# Designing a minibinder for a Wohlfahrtiimonas chorismate–pyruvate lyase family protein

Target sequence: MNHKDWYSAQSLKQLLEDYDYDRKQYQPLLSVQSLTQGLEMLNPNFSVELLQLSENFLPNYDNSLAEQLLHGQRCFSRRVILKLDNIPVIWAESLCDIDSFFWRNYLNCGTQSLGRKLFSGNMIDRTEFSYKMFDLESLPFELPESSYGFKSLIARQSTFIYQGENLCLTEWYLPNLRRFFSD

Starting binder sequence: SMELDFMIEFLFDLMAAENDDDMIKAEDVKKAVKKYKKENKEMEKVADEFLEGKESVDKDEFMELFERFKEVVGEDNLKTILREASRDYLQ

Folding the sequences together gives this model.
Amino acid sequence: MNHKDWYSAQSLKQLLEDYDYDRKQYQPLLSVQSLTQGLEMLNPNFSVELLQLSENFLPNYDNSLAEQLLHGQRCFSRRVILKLDNIPVIWAESLCDIDSFFWRNYLNCGTQSLGRKLFSGNMIDRTEFSYKMFDLESLPFELPESSYGFKSLIARQSTFIYQGENLCLTEWYLPNLRRFFSD
Amino acid sequence: SMELDFMIEFLFDLMAAENDDDMIKAEDVKKAVKKYKKENKEMEKVADEFLEGKESVDKDEFMELFERFKEVVGEDNLKTILREASRDYLQ
């Protein structure tokens, strides 16, 4: 079991300490509901690069929410890089079932942030975040640049739920995010 | 507004990040108010009244305090203060 290596929000502070992440700098961005809005507080020059928006096979890394909640061997995926000052700081992936009309239509909104497009009504629920440390070799993407001494990258994961249809969101915090924090 | 609520909550999380109890000491809130709005005595008065008798505040109390700040300085001015404070705490 698992441990699966996905940890609850109650374990986040200890997880950060165990991997030598600075709690003061990282915990607010790991806990914030809208990562886009949190990044914009760091630096107003925020942008999104769309990497993929298509049907695809389920990813072959340990994404325990997608394996539990999505059906079949294929999904609809959106993969983006979030940038500050044109520097990659977050790699993000949203997955839904191929037959999820709501989430596929929602994800076809181009390069806009998911957080800005979510309805404020009571019809969309969101699970609490869970957290995992990914060894660099376990990442589902190539780092855009050097790891800068990081041995593992933290990711957070949550699910949005609309009338039983799931959108699994995973966000990896890239090494260059640290450049936007003070000492 | 929803944007204002986000900014207030984010500042709380920044100020409480090193604390294990998810609280901010009242004296730290008073220091921050003095620092970011040095000539606005209305915010200091609101903070002094709200924080009287409290050793610390949780997130709900912090949100309530900032709703009172909004009433005396207006939403646009409060957003400017929140951006400045949040960037300083991140640095």

All structures and binding effects described here are computed estimates, and it would take experiments to confirm them.

## L90V

Replacing leucine with valine near the end of binder helix 5 is predicted to be beneficial. The starting design cannot be placed reliably on the target, whereas this variant docks with V90 against target L42 and F181. Both side chains are hydrophobic, so the shorter shape may simply fit better, though there are no earlier contacts to compare. This variant becomes the parent sequence.

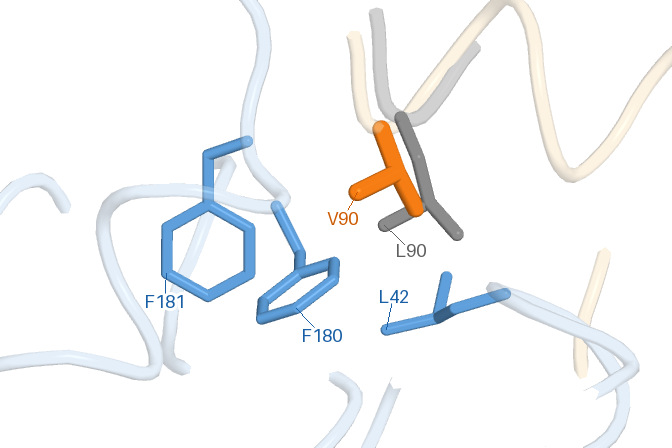
L90V near target L42, F180 and F181, with the old side chain in gray, the new one in orange and target residues in blue. Here and below, any dashes link polar atoms that lie close in one sampled model; some don't hold up in repeat predictions, and the text doesn't count them.

## F10V

This mutation in binder helix 1 ranks far lower than the parent sequence. F10 lies across a largely nonpolar patch of target P28, L29, V32, G38, M41 and L42. With valine, no reliable binding mode remains, probably because so small a side chain cannot cover the patch.

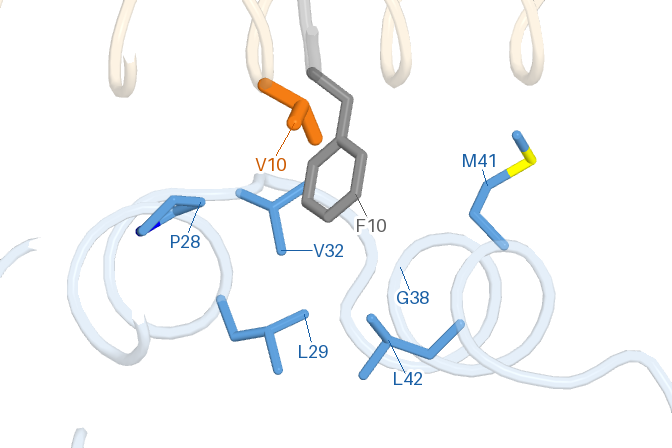
F10V with target P28, L29, V32, G38, M41 and L42.

## F10Y

Tyrosine at the same position is predicted to be deleterious. It keeps the aromatic ring, yet the placement of the binder again becomes uncertain. In this sequence, the added hydroxyl may be hard to accommodate where F10 meets the nonpolar patch. The parent sequence is unchanged.

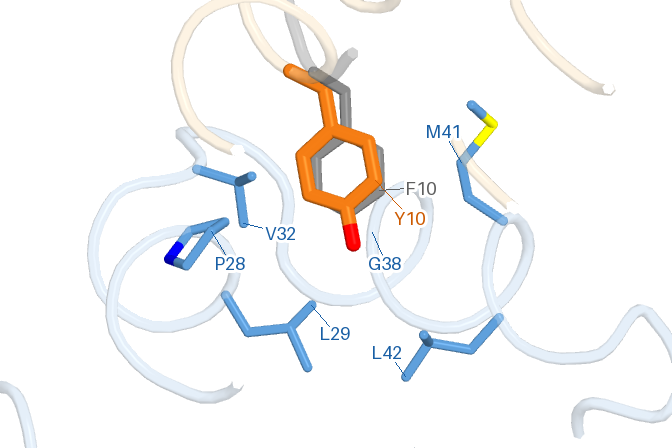
F10Y with target P28, L29, V32, G38, M41 and L42.

## Q91N

Shortening the binder's last residue is predicted to be neutral. Q91 only grazes target F181, S182 and D183, while N91 makes a backbone hydrogen bond with S182. A bond at an exposed chain end competes with water and may add little. Q91 stays.

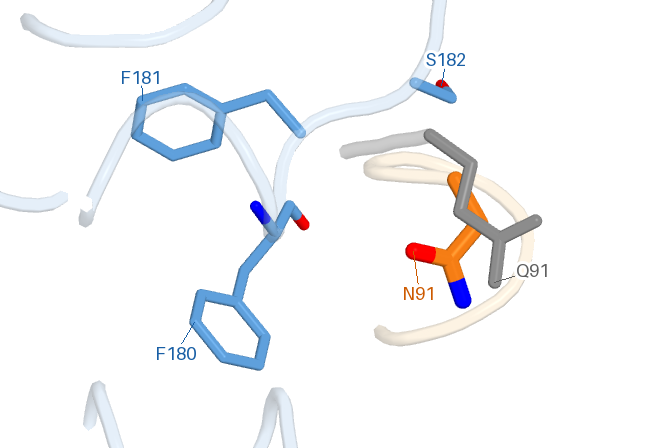
Q91N beside target F180, F181 and S182.

## A17V

Valine at this helix 1 position ranks higher. A17 touches target K24 and P28; V17 keeps both, reaches Q27 and makes a backbone hydrogen bond with R23. The extra nonpolar bulk plausibly fills space along this target helix, outweighing the loss of binder F10's contact with target L42 and binder D20's salt bridge to target R23. A17V joins the parent sequence.

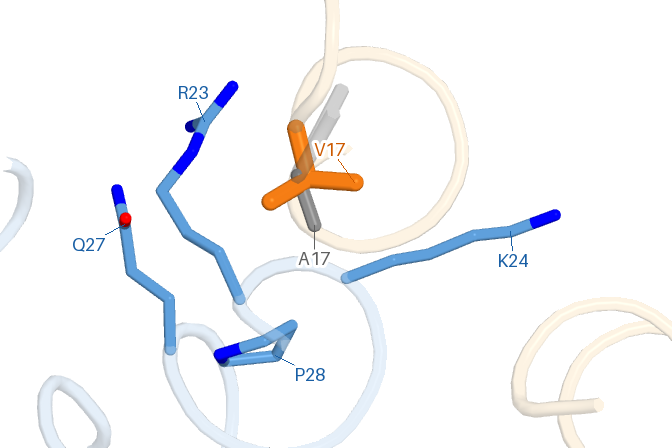
A17V with target R23, K24, Q27 and P28.

## F10L

The leucine variant ranks lower and is dropped. F10 now contacts target P28, L29, V32 and M41, whereas L10 reaches only M41 and L42. A new contact between binder F6 and target S34 does not compensate. Hydrophobicity alone seems insufficient at position 10, where a broad ring spans more of the patch.

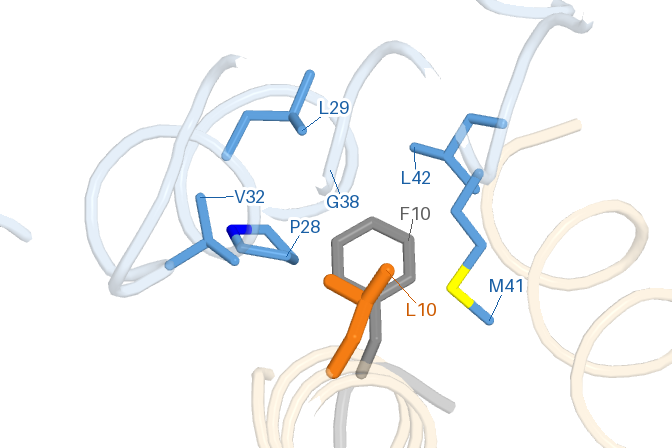
F10L among target P28, L29, V32, G38, M41 and L42.

## E18F

Placing phenylalanine in the loop after binder helix 1 is predicted to be deleterious. Both E18 and F18 rest against target K24, so the contacts do not explain the result. One possibility is that a large hydrophobic ring is poorly suited to this charged edge. E18 is retained.

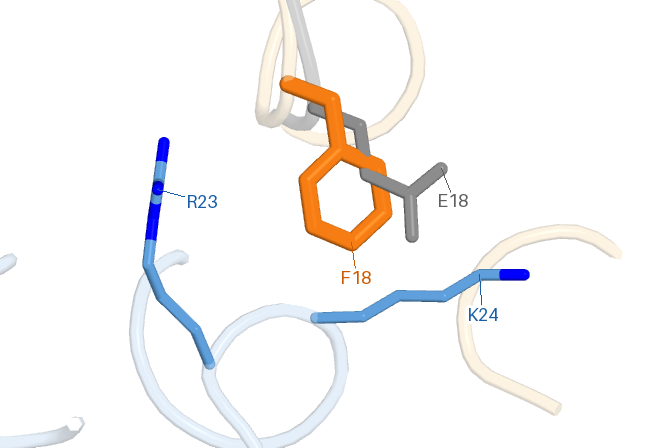
E18F next to target R23 and K24.

## F6M

Methionine at position 6 of helix 1 ranks below the parent sequence. F6 lies against target V32, Q37 and G38, and M6 gives these up for F119. Binder E3 and E18 gain salt bridges to target R116 and K24, and binder R87 settles against target M41, but the mutation is not kept. A flexible chain may be a poor substitute for a flat ring here.

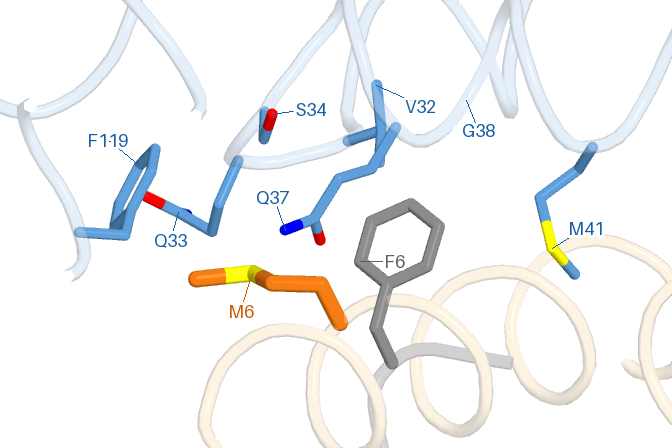
F6M with target V32, Q33, S34, Q37, G38, M41 and F119.

## R87F

This helix 5 mutation is predicted to be deleterious. R87 donates a hydrogen bond to the backbone of target M41, which a phenylalanine side chain cannot do, and F87 merely brushes target L42. The lost bond is a likely cost, even though binder M2 gains contact with target F119. R87 stays.

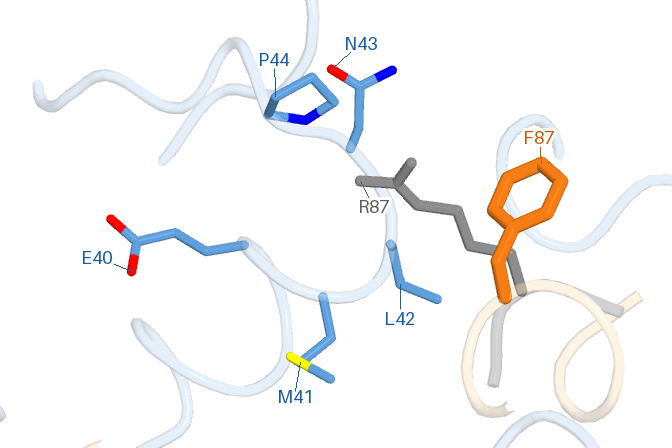
R87F near target E40, M41, L42, N43 and P44.

## E3G/R83H

Together, these mutations in helices 1 and 5 rank lower. Position 3 is only marginally in contact with target Q37 either way, and H83 leans on target M41 as R83 does. Binder M2 even gains contacts with Q37 and M41, so the contacts leave the decline unexplained. Glycine may destabilize the helix, but the two effects cannot be separated, and neither mutation is kept.

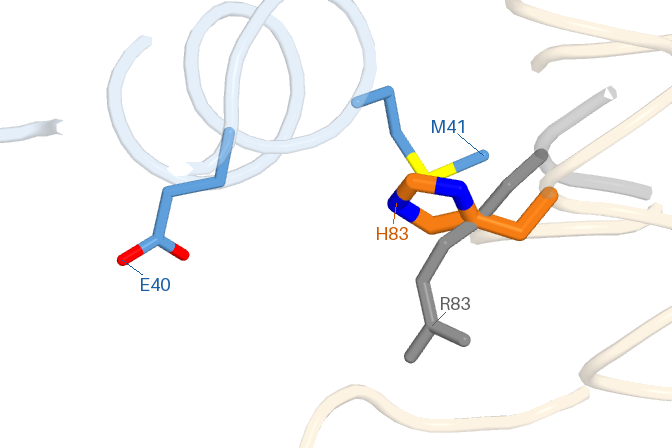
R83H, from the E3G/R83H variant, beside target E40 and M41.

## V90E

Glutamate at position 90 is predicted to be strongly deleterious. V90 sits against target L42 and F181, and with E90 the binder no longer has a dependable placement. Pressing a charge against these hydrophobic side chains would strip away its water with little in return. Valine remains.

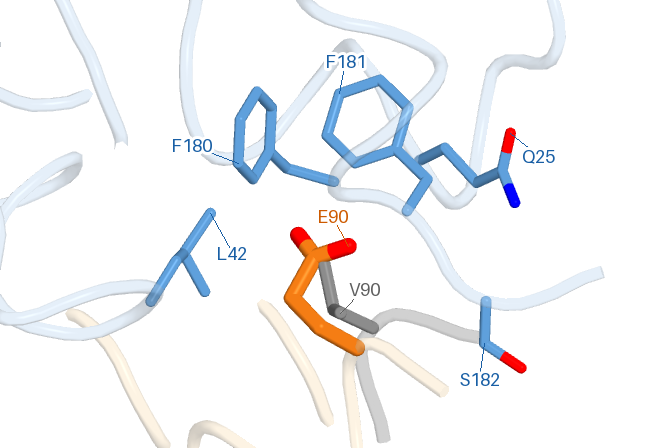
V90E with target Q25, L42, F180, F181 and S182.

## F6Y/F10Y

The double tyrosine variant ranks higher and becomes the parent sequence. Position 6 moves from target V32, Q37 and G38 to Q33, S34 and F119, a partly polar loop surface that may suit tyrosine. Y10 keeps target P28, V32 and M41, and trades L29 for G38.

Elsewhere, binder M2 meets target F119, binder S86 meets target M41, and binder E18 forms a salt bridge with target K24. Binder M7 and V90 lose contact with target M41 and F181, respectively. F10Y alone ranked lower in an earlier parent sequence, so its effect may depend on Y6 or on V17, which has been added since. Neither tyrosine can be credited separately.

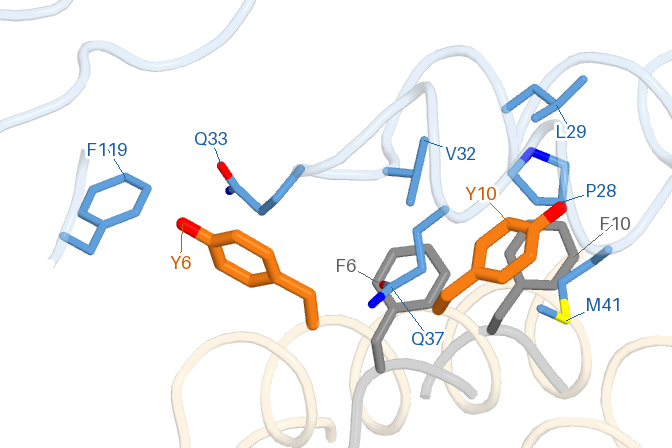
F6Y/F10Y with target P28, L29, V32, Q33, Q37, M41 and F119.

## E3K

Reversing the charge at position 3 is predicted to be deleterious. E3 makes a backbone hydrogen bond with target Q37, while K3 only rests against that residue, and binder R87 loses contact with target M41. A slight displacement of the helix or repulsion from target R116 could contribute. E3 is retained.

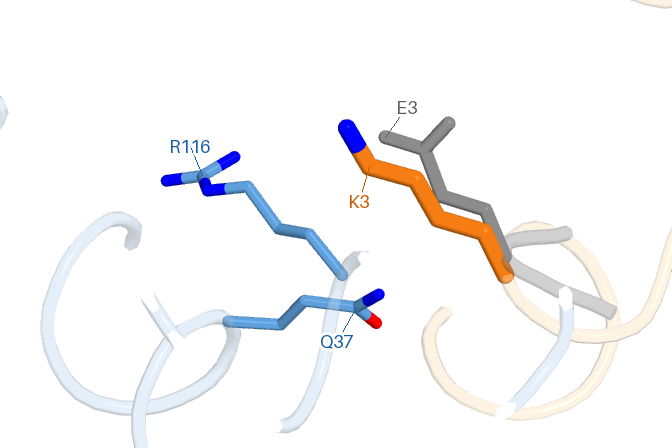
E3K near target Q37 and R116.

## M7G/E9Y

This pair of helix 1 mutations leaves the ranking about the same. M7 lies against target Q37 and makes a backbone hydrogen bond with it, whereas G7 scarcely reaches it. Y9, like E9, only skims target Q33. Binder Q91 gains a hydrogen bond to target S182, so gains and losses may cancel. The pair is not carried forward.

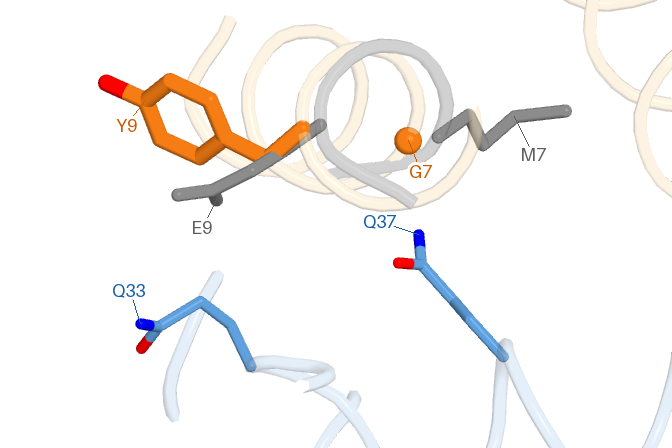
M7G/E9Y beside target Q33 and Q37.

## E18G/V29I

The combined effect of these mutations is predicted to be neutral. G18 gives up the salt bridge and most of the contact that E18 makes with target K24. Binder position 29, in helix 2, has no persistent target contact with either side chain. The salt bridge therefore looks dispensable, unless V29I masks its loss. The parent sequence stands.

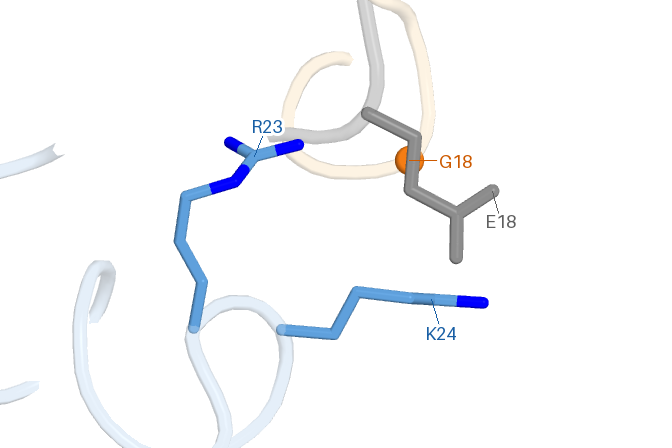
E18G, from the E18G/V29I variant, near target R23 and K24.

## E3D

Aspartate at position 3 ranks far lower and is discarded. The parent sequence has a backbone hydrogen bond between E3 and target Q37, but this variant yields no trustworthy complex. Since the charge is unchanged, glutamate's longer reach or greater helix propensity may matter, although the contacts cannot settle this.

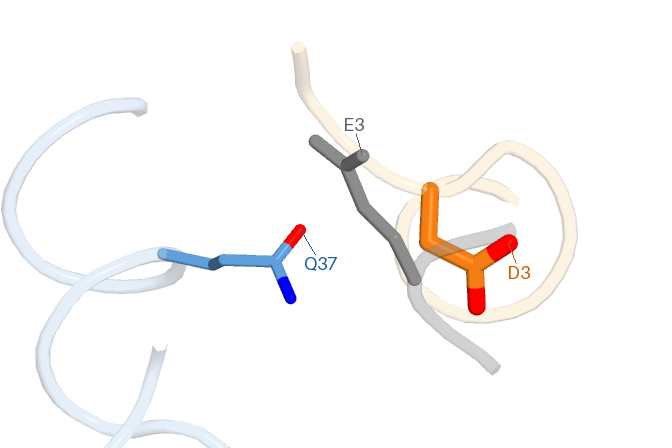
E3D next to target Q37.

## N19L/D20Q

These two binder loop mutations are predicted to be strongly deleterious. Position 19 makes no lasting target contact before or after. Q20 loses the faint contact of D20 with target K13, and binder V17 loses target Q27. Such small changes hardly explain so large a decline; an altered loop shape or the missing negative charge might. Neither mutation is kept.

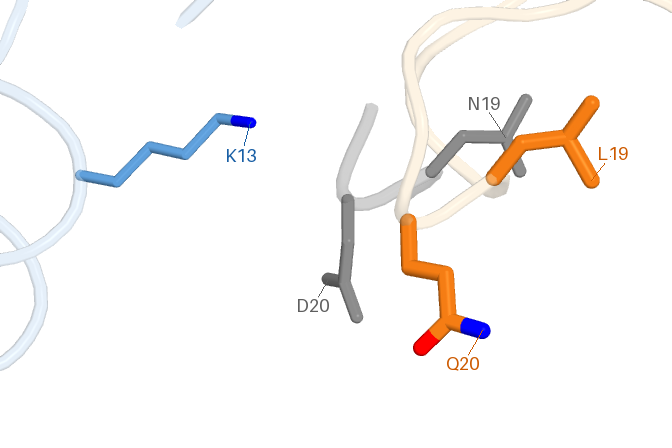
N19L/D20Q with target K13.

## D13L

Leucine at position 13 of helix 1 ranks far higher. D13 makes only glancing contact with target P28 and S31, while L13 nestles against both and reaches V32. Replacing a charge with a hydrophobic side chain probably extends the nonpolar face around binder Y10 and V17.

Binder Y6 gains target Q37, binder M7 regains target M41, and binder E9 forms a hydrogen bond with the backbone of target Q33. Binder Y10, E18 and S86 no longer rest against target G38, K24 and M41, respectively. D13L is carried forward.

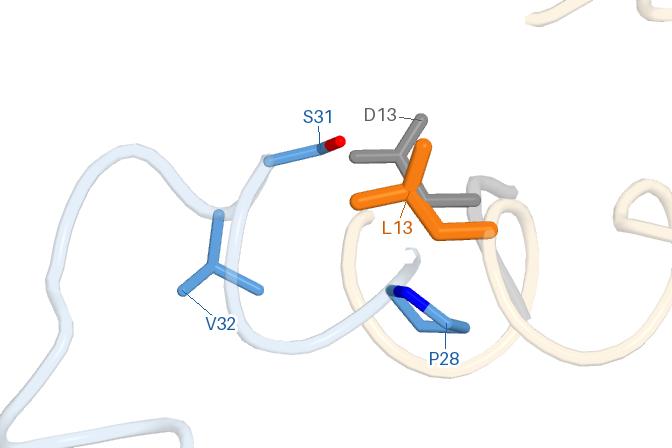
D13L with target P28, S31 and V32.

## The final design

The best design overall carries F6Y/F10Y/D13L/A17V/L90V. It ranks far higher than the starting sequence, and its interface is predicted with confidence.

Final binder sequence: SMELDYMIEYLFLLMAVENDDDMIKAEDVKKAVKKYKKENKEMEKVADEFLEGKESVDKDEFMELFERFKEVVGEDNLKTILREASRDYVQ

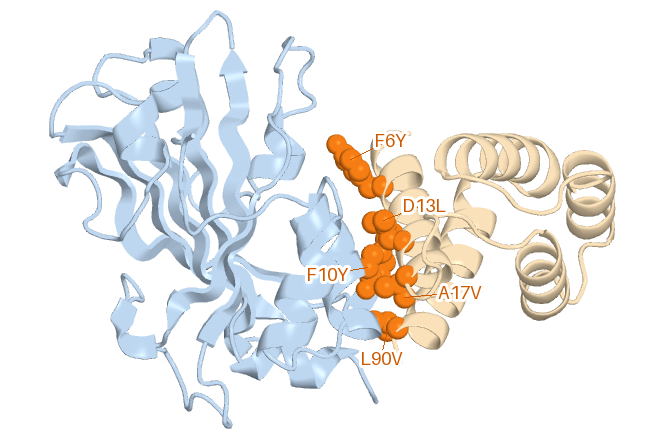
The final complex, with the target in pale blue, the binder in pale orange and side chains that differ from the start as orange spheres.

## What this target wants from a binder

The predictions favor a helix whose nonpolar face covers target P28, L29, V32 and M41. Binder position 10 is central and prefers an aromatic ring to valine or leucine, with tyrosine favored only in the sequence that also has Y6 and V17. Leucine at 13 and valine at 17 continue this face toward target S31, Q27 and K24, supported by binder M7 and L14. Position 6 also favors a ring, with tyrosine lying against target Q33, S34, Q37 and F119.

Helix 5 supplies a second contact area, where a compact hydrophobic residue at position 90 meets target L42 and F181. Arginine is preferred to phenylalanine at 87, and binder R83 rests on target M41.

At the edges, the predictions favor keeping glutamate at position 3, even though it ends up near the like charge of target E40. They also favor keeping the binder's N19/D20 pair, whose aspartate forms a salt bridge with target K13 in the final model. They disfavor acidic side chains against the nonpolar surfaces at positions 13 and 90, smaller replacements for the rings at 6 and 10, and phenylalanine at loop position 18.